The target was the ribosomal silencing factor RsfS from Desulfomicrobiaceae.

Target sequence: MENKMQEIVAWLDGKKGQDIVAMDVSGHTSLCDVVILVTALSARHAQAMAEDLGLYFRQHGWPVLGVEGMALGEWVLLDGGDVVVHVFVDEVRQRYNLEGMYAQAPRLWPRP

Starting antibody Fv, numbered sequentially along each chain: VH: EVQLVESGGGLVQPGGSLRLSCAASGFTLRIHVMHWVRQAPGKGLEWVAYIRTIGSKTSYADSVKGRFTISADTSKNTAYLQMNSLRAEDTAVYYCARVLKKLTPGLDYWGQGTLVTVSS VL: DIQMTQSPSSLSASVGDRVTITCRASQSIYNVLAWYQQKPGKAPKLLIYSASTLHSGVPSRFSGSRSGTDFTLTISSLQPEDFATYYCQQGYNKHLTFGQGTKVEIK

Computed backbone of the complex, before any changes:
């Protein structure tokens, strides 16, 4: 998981993703083990990054169980089963505050 | 059409065992988080357990921990609840339900329920 | 565990009435709250998720709101099919918890 998370973070950074955060939520939610948050520069950038992320997962043999929010692109979720990646425009990221929601979860990235 | 069908309920003596089944159709159980929720006659809803087969995660309510085991057979698209050391307070209708979506959590589909009665 | 305190436990109302039901969480759960309707002998039906988003097929007379840890379900004009028991449910952590329920009865 740690290496998988680090590879995804590096990939997102290479795609100009902003403010990347990864959290170990395995003790806090039933939905997944790791949540990764990234801010896209625009809705179109979020859509493009999410599409490419799906291909990237497939190339690594990682499951892609679904994608949500692609139509508007303001909040796109890629469901990798044990890892979930949330791609936001900044305004929407601030409104939903998933970082605050998981404030008690161990931070995996940026490193403490 | 999404459908969940519980089965395996019945009358059992205290200390006995039952296995409940939750047969899913219209969706792939493996990619969803599944819950068991129970309701004692005339009472409210009580969460029992969940399973996420991706990553092999389970958790249980304190009231059933150590006595109940949730599992799934993805080849049969079916979840199970093994109930051991049953007590009178376990008497309830047992529902299985699925999580709506990871972006928007909630339990969007529920089965009809199966009644478990624990009585001498 | 996060406790959900739901009130009232029951209420009597007439068709056309505005009905409000409240839930209070014992800690912040952000907007991770769902509302369910349950009729006798039936499974619960999801009405609202994420505190205020209507589930598909739910009539627009139902609405949900949040103020801090207080959550409200409103039925703007009660219909004959709305006489039921309503539950809130937090999904913030792994262990879901439900409110005690509110029975809405014919006056």
């Amino acid at each position: 998981m740690e290496n998988k998370m680090q590879e995804i973070v590096a990939w997102l950074d290479g795609k100009k993703g902003q403010d990347i955060v990864a959290m170990d939520v395995s003790g806090h939610t039933s939905l997944c083990d790791v949540v990764i948050l990234v801010t896209a520069l625009s809705a179109r950038h979020a859509q493009a990054m999410a599409e490419d992320l799906g291909l990237y997962f497939r190339q690594h043999g990682w499951p892609v169980l679904g994608v949500e929010g692609m139509a508007l692109g303001e909040w796109v979720l890629l469901d990798g089963g044990d890892v979930v990646v949330h791609v936001f425009v900044d305004e929407v990221r601030q409104r939903y505050n998933l970082e605050g929601m998981y404030a008690q979860a161990p931070r995996l990235w940026p490193r403490p | 059409e999404v459908q969940l069908v519980e089965s395996g309920g019945g009358l059992v003596q205290p200390g006995g065992s039952l296995r409940l089944s939750c047969a899913a159709s219209g969706f792939t159980l493996r990619i969803h988080v599944m819950h068991w929720v129970r309701q004692a006659p005339g009472k409210g809803l009580e969460w029992v357990a969940y399973i996420r087969t991706i990553g092999s995660k389970t958790s249980y309510a304190d009231s059933v921990k150590g006595r109940f085991t949730i599992s799934a057979d993805t080849s049969k698209n079916t979840a199970y609840l093994q109930m051991n050391s049953l007590r009178a307070e376990d008497t309830a209708v047992y529902y299985c339900a699925r999580v709506l979506k990871k972006l928007t959590p909630g339990l969007d589909y529920w089965g009809q329920g199966t009644l478990v009665t624990v009585s001498s | 565990d996060i406790q959900m305190t739901q009130s009232p436990s029951s209420l009597s109302a007439s068709v056309g009435d505005r009905v409000t039901i409240t839930c209070r969480a014992s800690q912040s759960i952000y907007n991770v709250l769902a509302w369910y309707q349950q009729k006798p002998g039936k499974a619960p039906k999801l009405l609202i998720y994420s505190a205020s988003t209507l589930h598909s097929g739910v009539p627009s007379r139902f609405s949900g709101s949040r103020s801090g840890t207080d959550f409200t379900l409103t039925i703007s004009s009660l219909q004959p099919e709305d006489f039921a028991t309503y539950y809130c449910q937090q999904g913030y952590n792994k262990h879901l918890t439900f409110g005690q329920g509110t029975k809405v009865e014919i006056k």

The structures and binding outcomes described here were all computed, not measured.

## Step 1: VH 31, VL 92 and VL 93

Combining VH Ile31Thr, VL Tyr92Arg and VL Asn93Gln left predicted binding essentially unchanged, and the starting design was kept. VH Thr31 still rested against target Leu65, while VL Gln93 only grazed the target. VL Arg92, like the tyrosine, packed against target Met101 and hydrogen-bonded to its backbone.

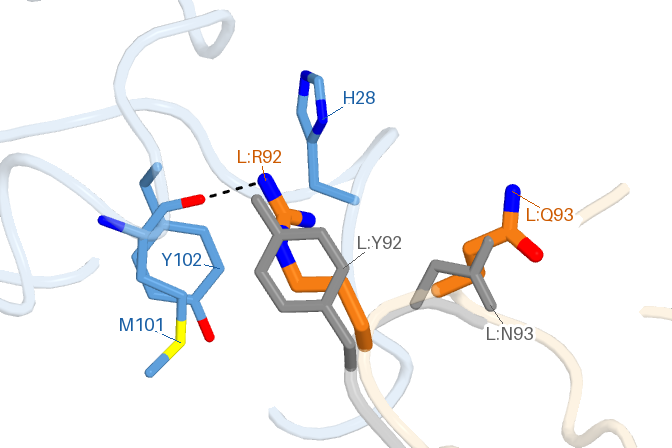
VL Tyr92Arg and Asn93Gln near target His28, Met101 and Tyr102, with old side chains gray, new ones orange and target residues blue. The close-ups each come from a single predicted structure, whose polar contacts are dashed; some don't hold up in repeat predictions, and the text doesn't count them.

## Step 2: VH 52

VH Arg52Val caused a large fall in predicted affinity and was discarded. This CDR-H2 arginine had formed a salt bridge with target Asp33, hydrogen-bonded to the backbone of target Ser30 and lain against target Leu31 and Cys32. A short, uncharged valine can supply neither polar interaction, which probably explains why the variant could not be placed reliably on the target.

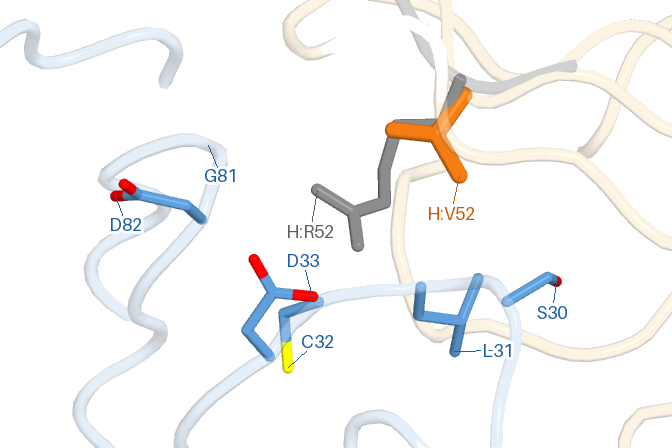
VH Arg52Val laid onto the earlier design's pose, with target Ser30 to Asp33, Gly81 and Asp82.

## Step 3: VH 101

Predicted affinity held steady with VH Lys101Gly, which was not retained. The CDR-H3 lysine had leaned on target Glu68 without forming a salt bridge, whereas glycine merely brushed target Leu31. This side chain appeared to contribute little.

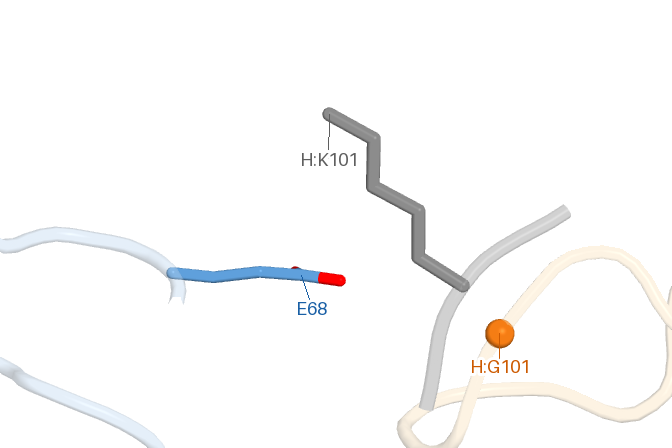
VH Lys101Gly beside target Glu68.

## Step 4: VH 31

With VH Ile31Asn, predicted affinity increased, making this the best design so far. Both side chains packed against target Leu65 from CDR-H1. VH Ile54 gained contact with target Asp82, but it had also done so in steps 1 and 3 without benefit, so the contacts did not explain the improvement.

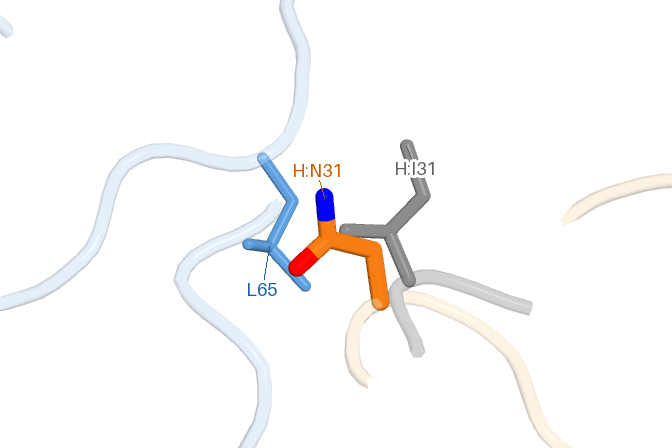
VH Ile31Asn beside target Leu65.

## Step 5: VL 93

VL Asn93Leu made no appreciable difference to predicted binding and was set aside. Asparagine had skimmed target His28 and Thr29, and leucine skimmed only His28. This CDR-L3 position probably lay too far out for a hydrophobic side chain to help.

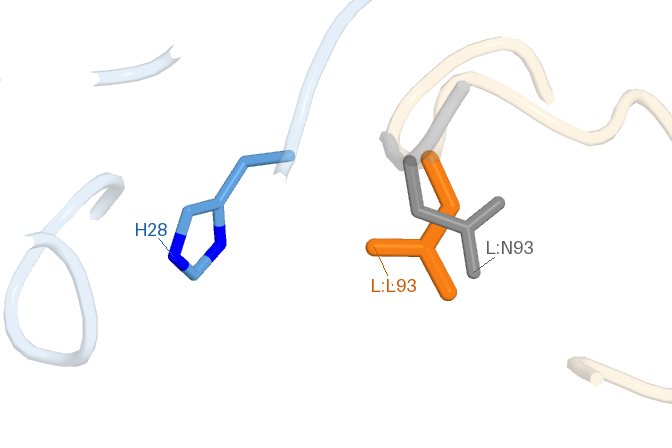
VL Asn93Leu near target His28.

## Step 6: VH 50

Predicted binding was reduced by VH Tyr50Glu, so the tyrosine stayed. Glutamate preserved the packing against target Ser30 and added a hydrogen bond to it, but the salt bridge between VH Lys57 and target Asp33 disappeared. A negative charge may have been poorly suited to this acidic part of the target, or the aromatic ring may have supported neighboring side chains.

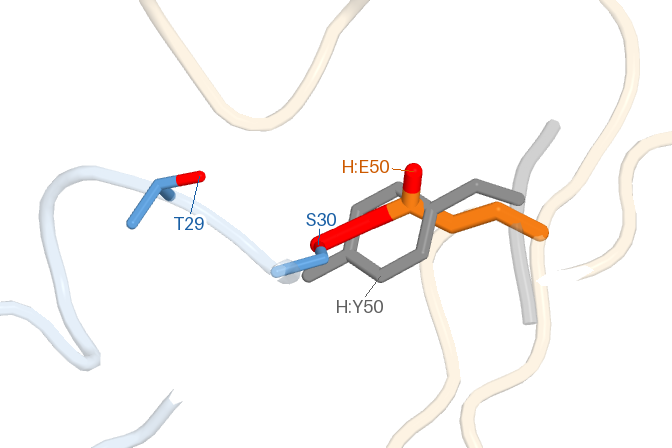
VH Tyr50Glu with target Thr29 and Ser30.

## Step 7: VH 57

VH Lys57Arg raised predicted affinity and joined VH Asn31 in the best design so far. The arginine kept the salt bridge to target Asp33 and also packed against that residue, while VH Leu103 gained a backbone hydrogen bond to target Glu68. The broader guanidinium group may have fitted the aspartate better in this design.

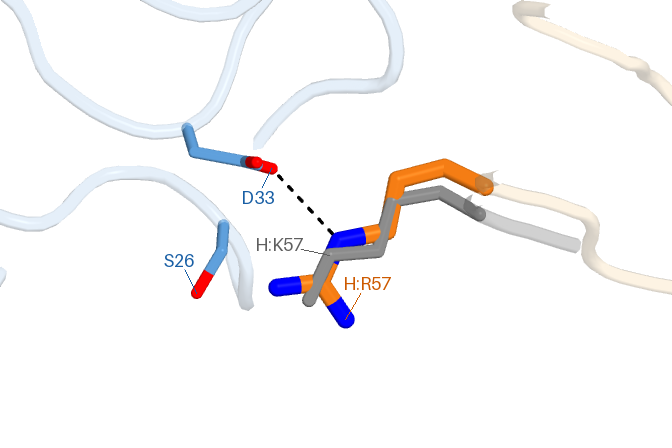
VH Lys57Arg with target Ser26 and Asp33.

## Step 8: VH 33

Predicted affinity fell sharply with VH Val33Gln, and the mutation was dropped. Valine had sat against target Ser30 and Leu31. Glutamine added hydrogen bonds to both, but backbone hydrogen bonds were lost from VH Leu103 to target Glu68 and from VL Lys94 to target His28. The longer, polar side chain may have shifted the binder, costing more than it gained locally.

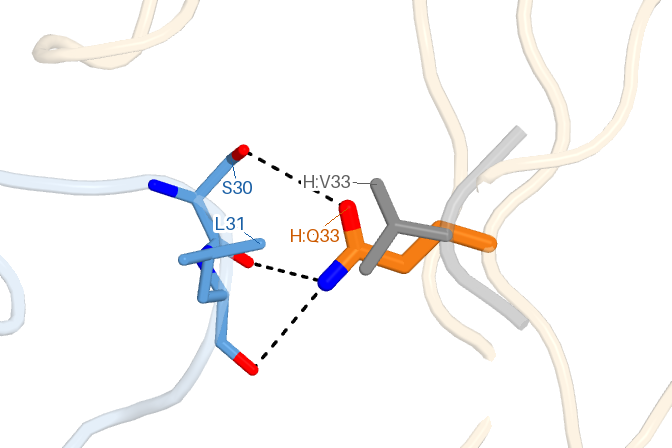
VH Val33Gln with target Ser30 and Leu31.

## Step 9: VH 55, VH 103 and VL 92

Together, VH Gly55Ser, VH Leu103Met and VL Tyr92Ala produced a large increase in predicted affinity, and all three were carried forward.

VH Ser55 hydrogen-bonded to target Asp82, which glycine had hardly reached, and VH Arg52 gained a salt bridge to the same aspartate. VH Met103 kept the leucine's contacts with target Glu68, Trp75 and Leu77 and extended to target Val76, as might suit a longer, flexible side chain on a largely hydrophobic strand surface. VL Ala92 gave up the tyrosine's interactions with target Met101, although VL Tyr30 gained a hydrogen bond to that residue's backbone. None of the three mutations was tested alone, so their contributions could not be separated.

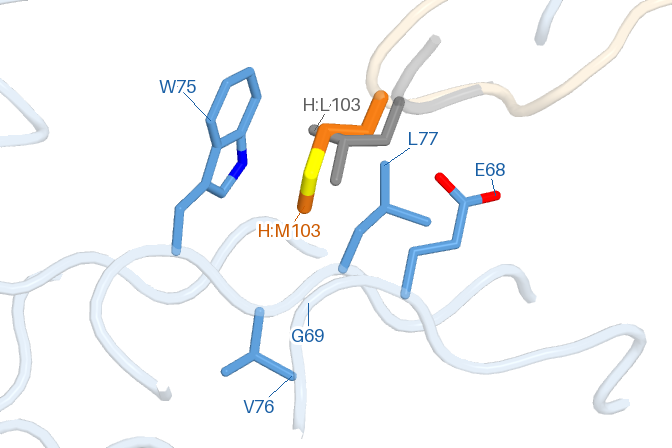
VH Leu103Met with target Glu68, Gly69, Trp75, Val76 and Leu77.

## Step 10: VH 52

Introduced into the new best design so far, VH Arg52Val again decreased predicted affinity greatly and was not kept. Valine packed only against target Ser30, losing the backbone hydrogen bond and the salt bridges to target Asp33 and Asp82. VH Ser55 also lost its bond to that second aspartate, and VH Ile54 left target Leu65. The arginine thus appeared to anchor much of CDR-H2.

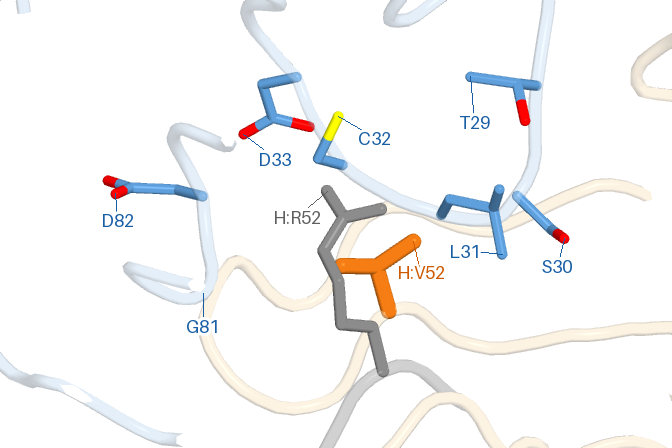
VH Arg52Val with target Thr29 to Asp33, Gly81 and Asp82.

## Step 11: VH 33, VH 52 and VL 30

Predicted binding was strongly reduced by the combination of VH Val33Thr, VH Arg52Tyr and VL Tyr30Asp, which was discarded. No dependable model of the complex emerged. Removing the arginine could have been enough, given steps 2 and 10. However, the variant also replaced the valine lying against target Leu31 and the tyrosine that packed and hydrogen-bonded at target Gly100 and Met101, so the cause remained uncertain.

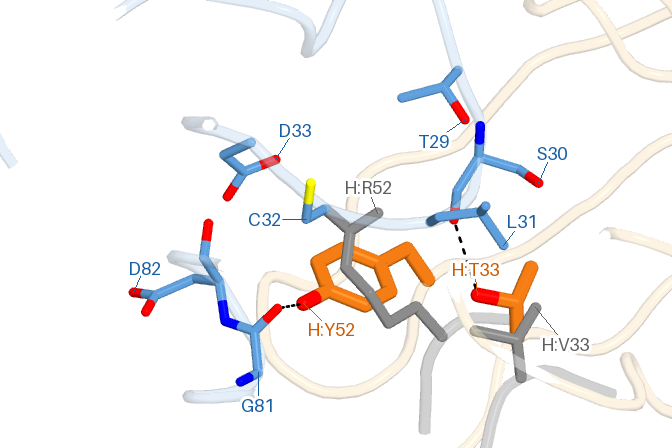
VH Arg52Tyr and Val33Thr with target Thr29 to Asp33, Gly81 and Asp82.

## Step 12: VL 93

After VL Asn93Ser, predicted affinity was about the same, and asparagine was kept. Both residues made only glancing contact with target His28 and Thr29, again suggesting a tolerant position at the rim.

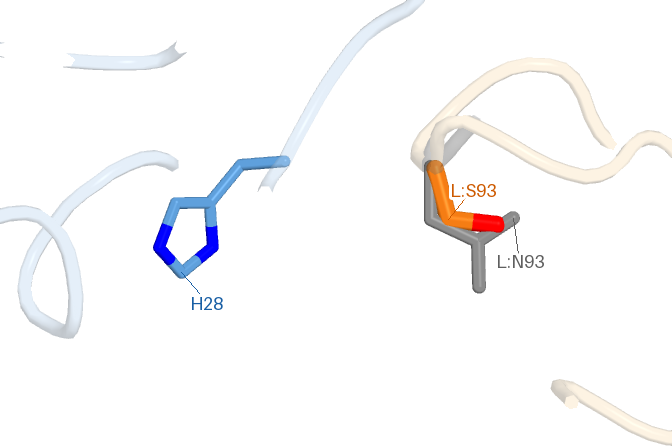
VL Asn93Ser near target His28.

## Step 13: VH 57

The reversion VH Arg57Lys left predicted binding effectively unchanged, and arginine remained. Either residue formed the salt bridge to target Asp33. The advantage seen in step 7 therefore seemed to depend on context, and the arginine's extra packing was already absent from the best design so far.

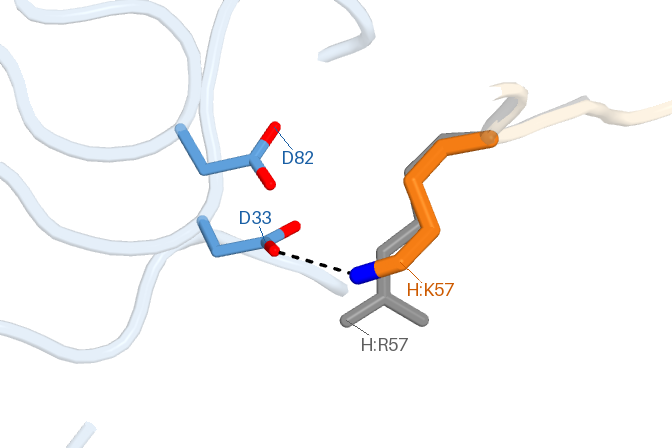
VH Arg57Lys with target Asp33 and Asp82.

## Step 14: VH 102

VH Lys102Gly brought a steep drop in predicted affinity and was not adopted. This CDR-H3 lysine had formed a salt bridge with target Asp79 and hydrogen bonds to the backbones of target Leu31 and Gly81, all of which were lost. The adjacent VH Met103 also came away from target Glu68 and Val76. VH Lys101 took over the salt bridge without rescuing the design, suggesting that precise placement of the charge mattered, although glycine may also have loosened the loop.

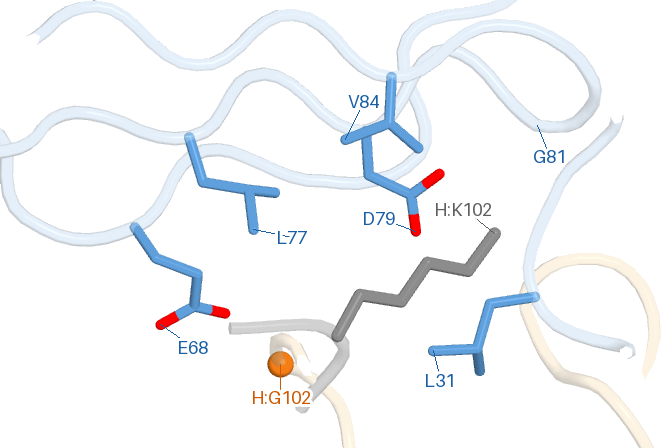
VH Lys102Gly with target Leu31, Glu68, Leu77, Asp79, Gly81 and Val84.

## Step 15: VH 50, VH 54 and VH 57

Predicted affinity decreased markedly when VH Tyr50Leu, VH Ile54Asp and VH Arg57Pro were combined, and none was retained. The binder's position on the target became uncertain. The original residues had contacted target Ser30, Leu65, Gly81 and Asp33. Aspartate brought negative charge toward an acidic surface, while proline removed a salt-bridge partner and may have distorted CDR-H2, but no single mutation could be blamed.

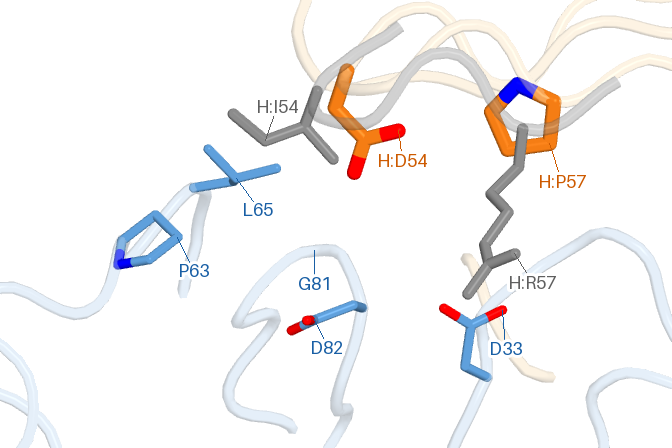
VH Ile54Asp and Arg57Pro with target Asp33, Pro63, Leu65, Gly81 and Asp82.

## Step 16: VL 94

With VL Lys94Leu, predicted binding was comparable, and lysine was kept. Lysine had run along target Gly27, His28 and Thr29 and hydrogen-bonded to the backbone of target Ser26. Leucine packed against target Thr29 and made a main-chain hydrogen bond with target His28, so a charge seemed unnecessary here.

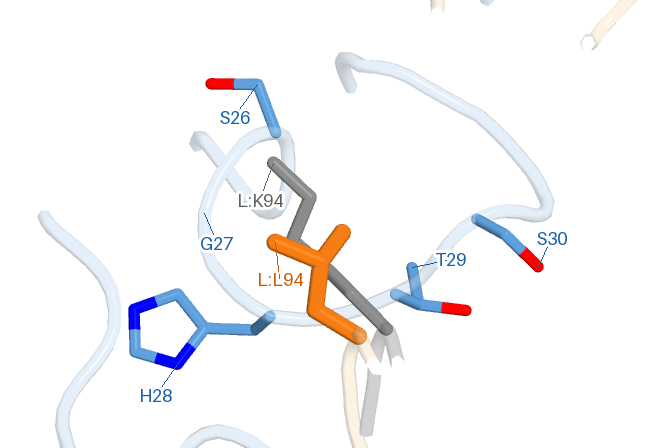
VL Lys94Leu with target Ser26 to Ser30.

## Final design and target preferences

The best design overall came from step 9, with predicted affinity far above the starting level and a confidently modelled interface. It carried VH Ile31Asn, Gly55Ser, Lys57Arg and Leu103Met, together with VL Tyr92Ala.

Final sequence: VH: EVQLVESGGGLVQPGGSLRLSCAASGFTLRNHVMHWVRQAPGKGLEWVAYIRTISSRTSYADSVKGRFTISADTSKNTAYLQMNSLRAEDTAVYYCARVLKKMTPGLDYWGQGTLVTVSS VL: DIQMTQSPSSLSASVGDRVTITCRASQSIYNVLAWYQQKPGKAPKLLIYSASTLHSGVPSRFSGSRSGTDFTLTISSLQPEDFATYYCQQGANKHLTFGQGTKVEIK

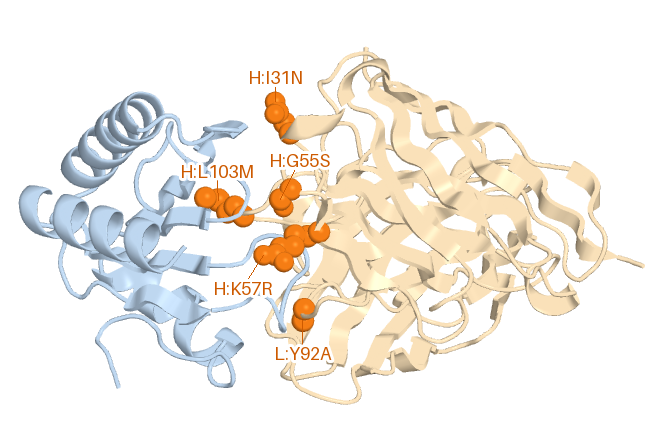
The final complex, with the target pale blue, the binder pale orange and side chains that differ from the start shown as orange spheres.

The predictions favored long, positively charged side chains directed at the target's aspartates and nearby backbone. VH Arg52, bridging target Asp33 and Asp82, and VH Lys102, engaging target Asp79, appeared to carry the interface. At VH 57, arginine did at least as well as lysine opposite target Asp33.

Around these anchors, the predictions favored compact valine at VH 33 against target Leu31, tyrosine at VH 50 against target Ser30, and asparagine at VH 31. A small hydrogen-bond donor at VH 55, methionine at VH 103 and alanine at VL 92 were favored as a set. VH Ile54 and VL Tyr30 made consistent contacts but were never varied alone, while VH 101, VL 93 and VL 94 tolerated the replacements tried.

The predictions argued against shortening either anchor, placing an acid at VH 50, or putting a longer polar side chain at VH 33. New local hydrogen bonds did not improve predicted binding in the last two cases, where established interactions elsewhere were lost.